The starting design was a 64-residue minibinder that laid two helices across a largely helical surface of its target, a lysozyme inhibitor LprI family protein from Xanthomonas.

Target sequence: MKPSKVKTDCSRVAAAKDREACFLALPAKECEALGSACLALQQARTIENEMAAAEKNIISKARASYASYTADDPAYLDDLEKDFAASANAWRTYRDTYCQAEPLVQGMSRNEQDALSTACKMSITRSRIEQLEQLAKSIP

Starting binder sequence: SEEEFEIELKIFLDLAEFFLSNFIKEAEEAEPTEKGEEKLKIRLKSIPSVLEQKFSQIISHHFS

The predicted pose of the binder on its target:
């Protein structure tokens, strides 16, 4: 006998972070039944995780491919990782600020801004993942 | 994947419904003035342009 009841409706969780975690934990079909807001949240987390995995893959592949460089340049790999992480963080800041501005540049109203910002972030993060995958392919 | 495409399409369609609902409400509440009419004309151009852009982004990602 399996208790399949959700103990609380996710929409009734008081703290925003806990409510978000509640929706993120729902099975995909249950989230779909709640509507596009739940789907958008789960999809955005999936895309963010894919970008993080692509970033990790670049570092892992580069460290393996260029391990011999440390004989002549002992800091090469650590500097590579540091510079790439700094660039990745700057890109996230760019994404968040650009996607906040984009709906207004397009003439949309304030109550439309948040939904469009979320769509903007998902779209340009997908484009970034493709760019990161191309960079990874350039590593021998 | 087909699953990711279906999810994004559902999100897009809900966005389109939200924007259309907002526009209908704006049109119902619009002042019968030159400024009110001009605002609606701008919105009528902006909403389709934004929807076309977002749809094209979805198609490009999943069918390029």

All structures and binding effects were computed rather than measured, with a model scoring each interface.

On the binder's first helix, Ile11, Leu15, Phe18 and Phe19 covered a strip running from target Leu39 and Ala40 to Met108, Glu112 and Leu116. The second helix met target Glu102, Gln106, Met108 and Arg126. Each round altered the parent sequence, meaning the best design up to that point. Substituted residues always belong to the binder, and the partners they touch to the target.

Round 1 changed Val50 to Asn in the second helix, where the valine had rested against target Gln106, Met108 and Leu116. The predicted effect was negative. The variant could not be placed reliably, possibly because a polar amide is poorly suited to the surface of a methionine and a leucine.

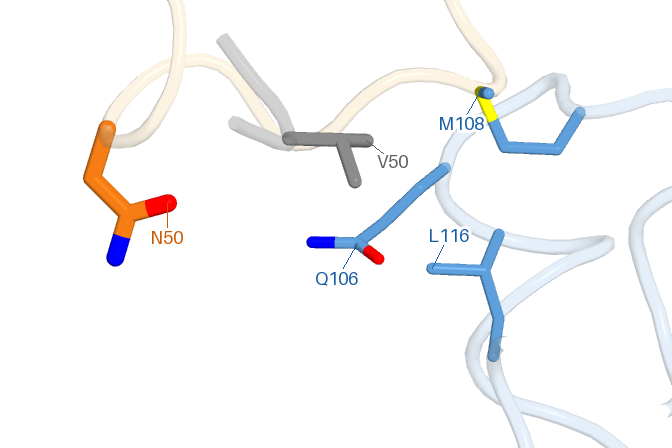
Val50 to Asn overlaid on the parent pose, with the old side chain in gray, the new one in orange and target Gln106, Met108 and Leu116 in blue. Each close-up shows one of several predicted models, with close polar atoms joined by dashes; a bond that most other predictions lack is treated as absent in the text.

Round 2 combined Phe19 to Leu, Ser49 to Lys and His61 to Tyr. Phe19 had touched target Met108, Glu112 and Leu116, Ser49 had no steady partner, and His61 had hydrogen-bonded to Arg126. Computed binding went down sharply. No dependable pose emerged, and the round did not separate the three effects.

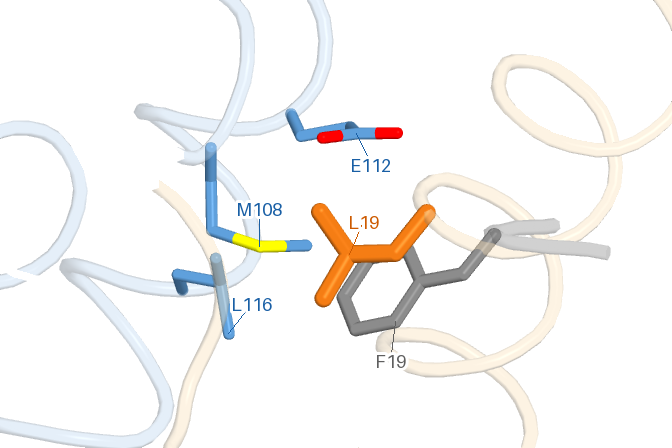
Phe19 to Leu overlaid on the parent pose, near target Met108, Glu112 and Leu116.

Round 3 introduced Asp14 to Asn, Phe19 to Glu and Lys54 to Leu. Asp14 had hydrogen-bonded to target Ser36, Phe19 had covered the Met108 patch, and Lys54 had formed a salt bridge with Glu102. A large predicted loss followed, with no reliable pose. A carboxylate beside target Glu112 and removal of the lysine's charge were both plausible causes.

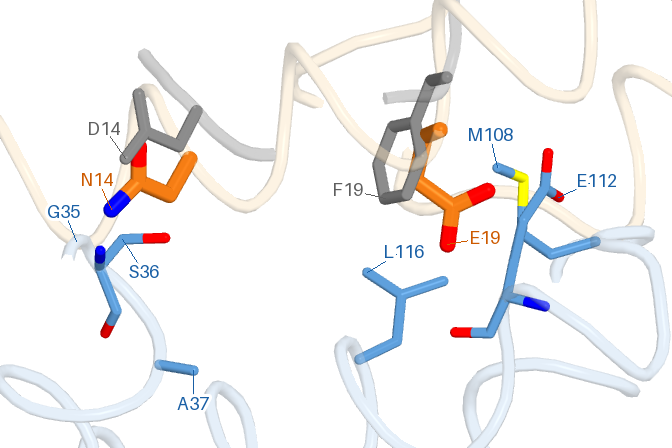
Phe19 to Glu and Asp14 to Asn overlaid on the parent pose, with target Ser36, Met108, Glu112 and Leu116.

In round 4, Lys10 to Arg altered a residue lying against target Glu32 and Leu39, while Lys54 to Gly altered the partner of Glu102. The variant was far inferior by the score, and its placement was uncertain. Glycine cannot supply the salt bridge and tends to destabilize helices, although the arginine may also have contributed.

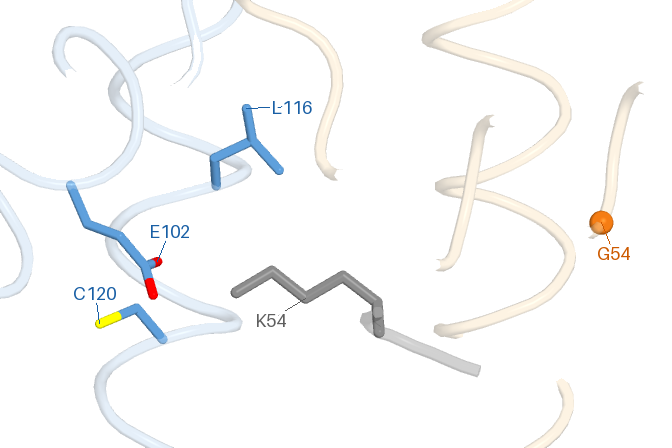
Lys54 to Gly overlaid on the parent pose, beside target Glu102, Leu116 and Cys120.

Round 5 tested Glu8 to Asp, Phe55 to Leu and His61 to Tyr. Glu8 and His61 had both engaged target Arg126, whereas Phe55 had no consistent contact. The predicted effect was positive, and all three were carried forward. Asp8 kept the salt bridge and added a hydrogen bond to target Gln43, Tyr61 lay against Arg126, and binder Lys10 gained a salt bridge with Glu32. The shorter acid may have fitted better between its two partners, but its contribution was not isolated.

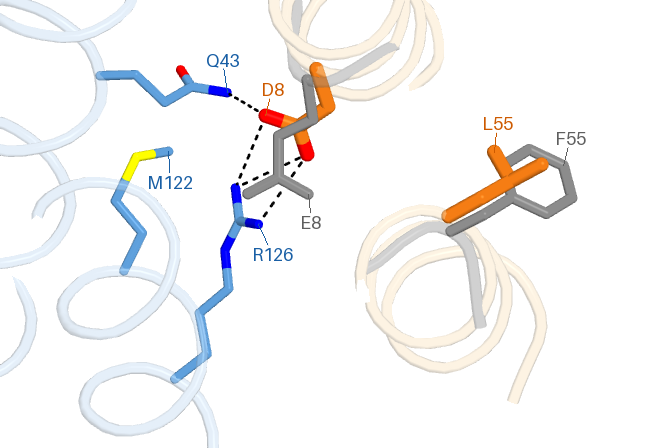
Glu8 to Asp and Phe55 to Leu, with target Gln43, Met122 and Arg126.

Round 6 paired Phe19 to Lys with Lys54 to Thr. Phe19 still sat on target Met108, Glu112 and Leu116, and Lys54 reached Glu102 and Ala119. Computed binding fell steeply, leaving no trustworthy pose. Even with target Glu112 nearby, a charge may have been costly on this partly hydrophobic patch, and threonine could not replace the salt bridge.

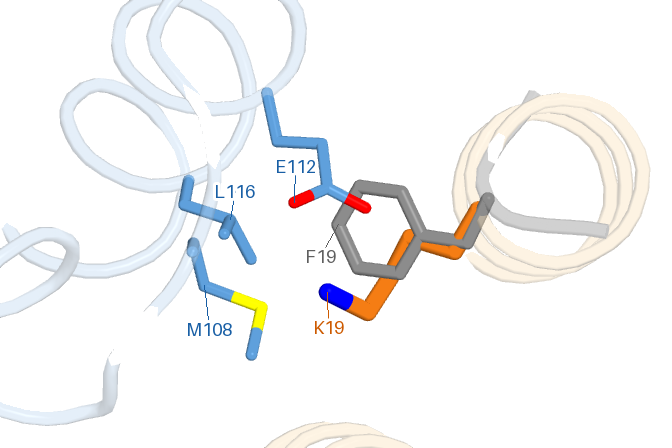
Phe19 to Lys, with target Met108, Glu112 and Leu116.

Round 7 changed only Lys10 to Thr. The lysine had lain along target Leu39 and paired with Glu32. The predicted effect was strongly negative. No pose could be assigned with confidence, but a short, neutral, β-branched residue probably lacked both the reach and the charge for these contacts.

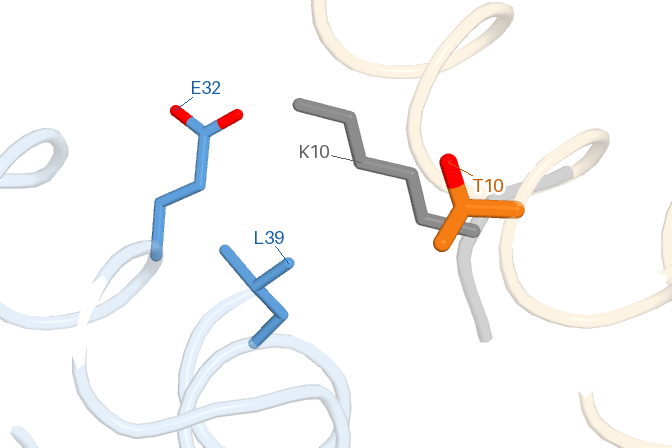
Lys10 to Thr overlaid on the parent pose, next to target Glu32 and Leu39.

Round 8 made two substitutions in the second helix, Ser46 to Asn and Gln57 to Glu. Ser46 had only grazed target Gln106 and Met108, and Gln57 had hydrogen-bonded to Ser123. The variant was superior by the score and became the parent sequence. Asn46 hydrogen-bonded to the backbone of target Gln106, Glu57 rested on Ser123, and binder Gln53 gained a hydrogen bond to Glu102. These additions may have outweighed the packing lost by binder Ile47 and Val50.

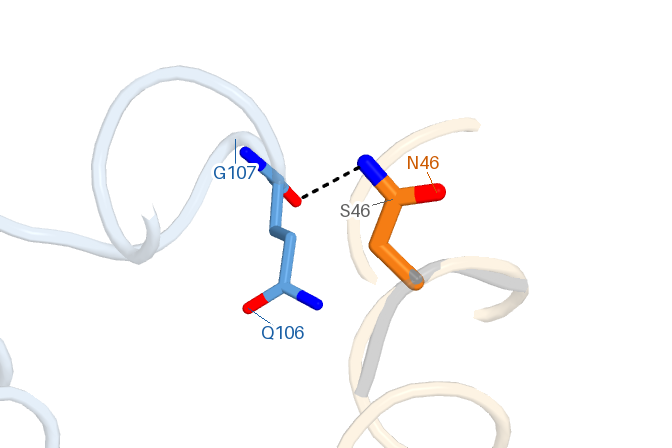
Ser46 to Asn, with target Gln106 and Gly107.

Round 9 applied Phe19 to Leu alone, replacing the ring that contacted target Met108, Glu112 and Leu116. Computed binding went up, and the leucine was retained. It gave up Met108, which binder Ile47 touched again, while binder Leu15 and Asn22 gained packing against Leu116 and Glu112, respectively. A smaller hydrophobic residue apparently let its neighbors settle closer. The loss in round 2 therefore probably reflected Ser49 to Lys or the different sequence context.

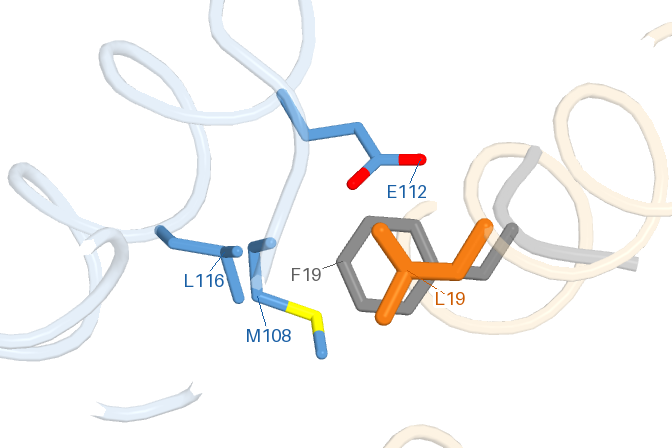
Phe19 to Leu, with target Met108, Glu112 and Leu116.

Round 10 combined Glu4 to Tyr with Asp8 to Glu, at two positions that by then both formed salt bridges with target Arg126. The result was a predicted loss. Glu8 held on to Gln43 and Arg126, but Tyr4 merely brushed Gln43, Thr46 and Glu50. Losing one of the two acids at the arginine was a likely contributor.

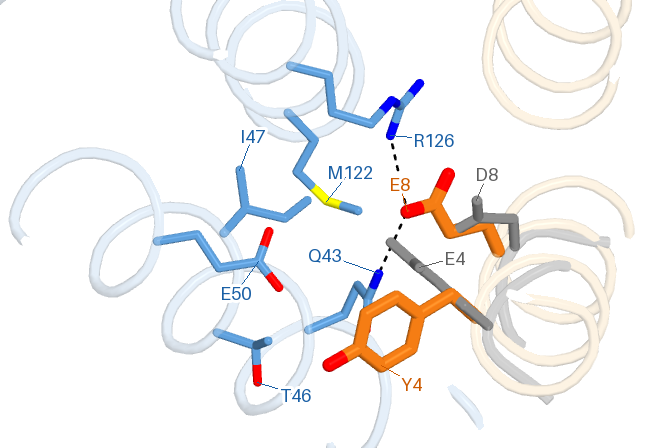
Asp8 to Glu and Glu4 to Tyr, with target Gln43, Thr46, Glu50 and Arg126.

Round 11 tested Leu15 to Glu and Arg43 to Lys. Leu15 had contacted target Leu116, and Arg43 had paired with Glu112. By the score, the variant was far inferior. Lys43 preserved that pairing and added contacts with Met108 and Ser109, but Glu15 put a charge against Leu116, and binder Lys54 lost its bridge to Glu102. Partial burial of the new carboxylate seemed the likelier cost.

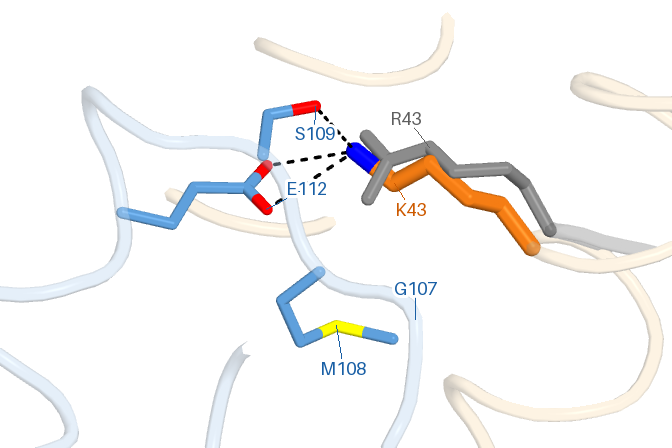
Arg43 to Lys, with target Met108, Ser109 and Glu112.

In round 12, Arg43 to Lys was joined by Phe18 to Asp and Val50 to Ala. Arg43 had bridged to target Glu112, Phe18 had covered Asn111 and Glu112, and Val50 had met Gln106 and Met108. Computed binding went down. Lys43 again kept the bridge, but Asp18 found no steady partner, Ala50 scarcely reached the target, and binder Gln53 lost its hydrogen bonds. Reduced packing on both helices could account for the decline.

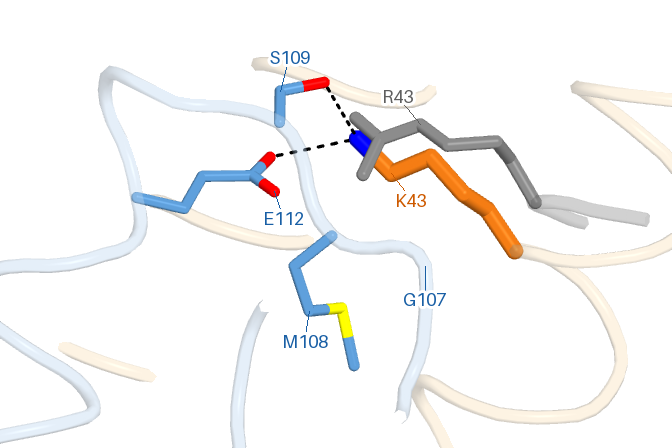
Arg43 to Lys beside target Gly107, Met108, Ser109 and Glu112.

Round 13 introduced Ile11 to Phe and Leu19 to Met. Ile11 had touched target Leu39 and Ala40, and Leu19 had touched Glu112 and Leu116. The pair produced a predicted gain and entered the parent sequence. Phe11 spanned two target helices, meeting Ser36, Ala37 and Ala40 on one and Ala115, Thr118, Ala119 and Met122 on the other. Met19 kept the leucine's partners, and binder Ile7 gained contact with Leu39. The ring probably filled space left by the small target side chains, although the methionine may have shared in the gain.

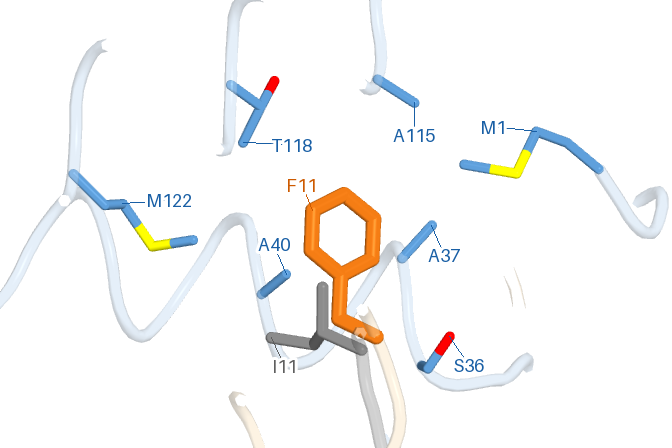
Ile11 to Phe, with target Ser36, Ala37, Ala40, Ala115, Thr118 and Met122.

Round 14 comprised Phe11 to Ile, Lys54 to Tyr and His62 to Tyr. Phe11 had lain between the two target helices, Lys54 had paired with Glu102, and His62 had skimmed Arg126. The predicted effect was strongly negative. Ile11 reached only Leu39 and Ala40, Tyr54 traded the salt bridge for contact with Ala119, and binder Glu4 lost Arg126. A new hydrogen bond from Tyr62 to that arginine apparently did not compensate.

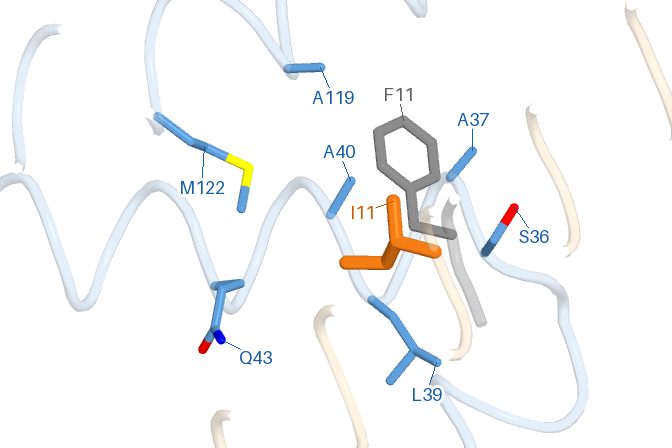
Phe11 to Ile, with target Ser36, Leu39, Ala40, Ala119 and Met122.

Round 15 changed Glu4 to Lys, Asp14 to Leu and Tyr61 to Phe. Glu4 had engaged target Gln43 and Arg126, Asp14 had hydrogen-bonded to Ser36, and Tyr61 had leaned on Arg126. Computed binding dropped markedly. Lys4 turned to Glu50, Leu14 touched Ser36 without the hydrogen bond, and Phe61 stayed on Arg126. The lost polar contacts may have mattered, as may the withdrawal of binder Phe11 from Ala37 and Ala115.

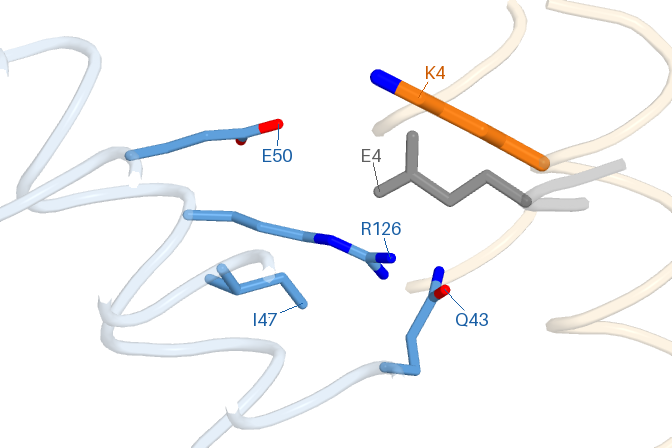
Glu4 to Lys, with target Gln43, Ile47, Glu50 and Arg126.

Round 16 combined Asn22 to Asp, Arg43 to Asn and His62 to Phe. Asn22 had hydrogen-bonded to target Asn111 and Glu112, Arg43 had engaged Ser109 and Glu112, and His62 had lightly touched Arg126. The predicted loss was large and the pose unresolved. Adding an acid while removing a base beside target Glu112 probably made that region repulsive.

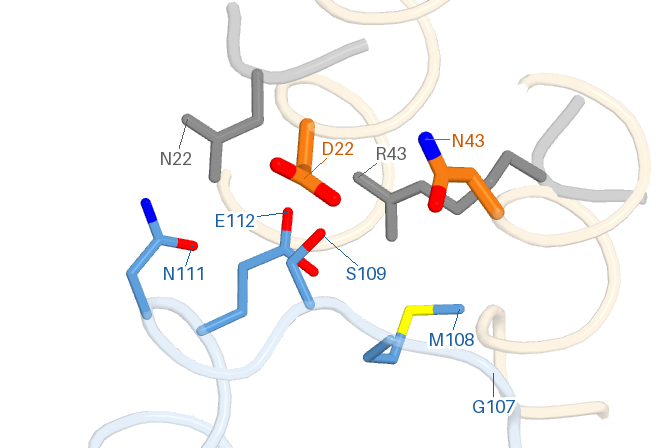
Asn22 to Asp and Arg43 to Asn overlaid on the parent pose, with target Ser109, Asn111 and Glu112.

Round 17 tested Glu4 to His and Arg43 to Tyr, replacing the charged partners of target Arg126 and Glu112, respectively. The variant scored far below the parent sequence. His4 retained only Gln43, while Tyr43 lay on Met108 and hydrogen-bonded to Glu112. Binder Leu15 and Met19 also lost some packing. The new contacts appeared to be poor replacements for the salt bridges.

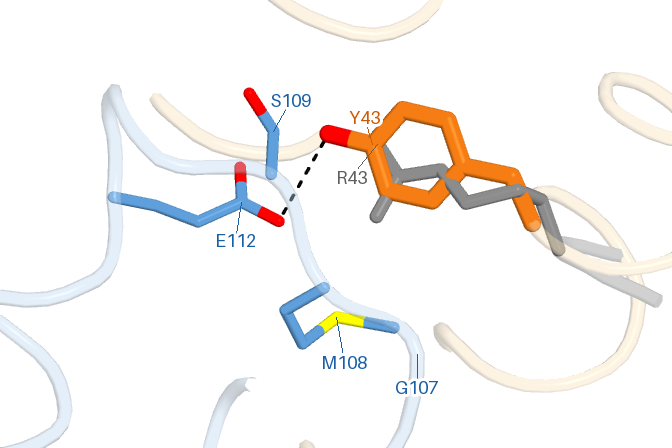
Arg43 to Tyr, with target Met108, Ser109 and Glu112.

Round 18 introduced Phe11 to Tyr, Asp14 to Asn and Val50 to Leu. Phe11 had occupied the groove between target Ala40 and Ala115, Asp14 had bonded to Ser36, and Val50 had touched Gln106 and Met108. Computed binding went down substantially. Tyr11 hydrogen-bonded to the backbone of Ala115 but lost Ala119 and Met122, and Asn14 hardly reached Ser36. Leu50 added Leu116, while binder Gln53 lost its bond to Glu102. The hydroxyl may have displaced the ring, though any of the three could have contributed.

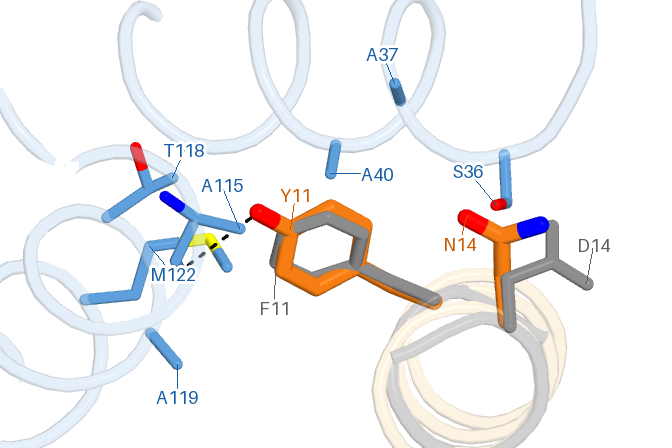
Phe11 to Tyr and Asp14 to Asn, with target Ser36, Ala40, Ala115, Ala119 and Met122.

Round 19 paired Glu4 to Trp with Arg43 to Tyr, again at the residues bridging to target Arg126 and Glu112. A large predicted loss resulted. Trp4 spread over Gln43, Thr46 and Ile47, and Tyr43 sat as in round 17, while binder Phe11, Leu15 and Met19 each lost packing. Aromatic bulk at the edges seemingly could not offset the missing charge pairs and a looser center.

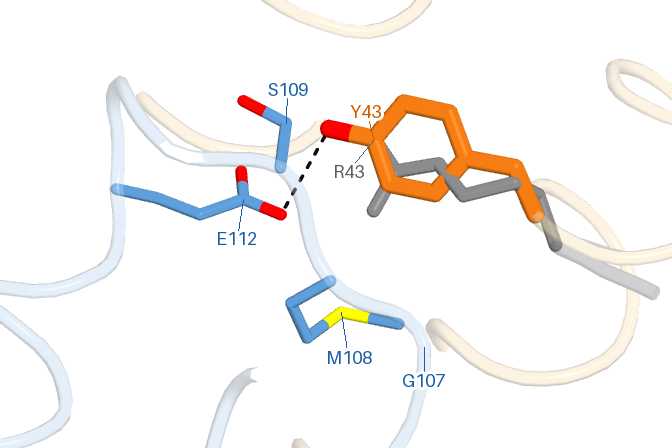
Arg43 to Tyr beside target Gly107, Met108, Ser109 and Glu112.

The best design overall came from round 13. It was far superior to the start by the score and had a confidently predicted interface. Its net substitutions were Glu8 to Asp, Ile11 to Phe, Phe19 to Met, Ser46 to Asn, Phe55 to Leu, Gln57 to Glu and His61 to Tyr.

Final binder sequence: SEEEFEIDLKFFLDLAEFMLSNFIKEAEEAEPTEKGEEKLKIRLKNIPSVLEQKLSEIISYHFS

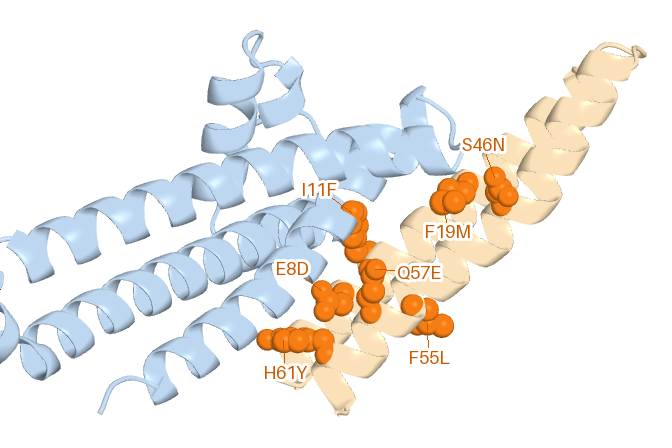
The final complex, with the target in pale blue, the binder in pale orange and side chains that differ from the start as orange spheres.

Taken together, the predictions favored a hydrophobic center on the binder's first helix: Phe11 in the alanine-lined groove, Leu15 on target Ala115 and Leu116, Phe18 over Asn111 and Glu112, and leucine or methionine at position 19. On the second helix, binder Ile47 and Val50 covered target Met108. Around this center, the favored designs matched the target's charges, with acids at binder positions 4 and 8 facing Arg126, a base at 43 facing Glu112, and Lys54 facing Glu102. Lysine was also preferred to threonine at position 10, near target Glu32. Binder Asp14, Asn22, Asn46, Gln53 and Glu57 supplied the surrounding hydrogen bonds.

The predictions disfavored variants that put charge at binder positions 15, 18 or 19, placed a polar amide at 50 or an extra acid near target Glu112, or exchanged salt bridges for aromatic contacts. Only Val50 to Asn, Lys10 to Thr and Phe19 to Leu were tested alone, so the other preferences were inferred from combined substitutions and modelled contacts.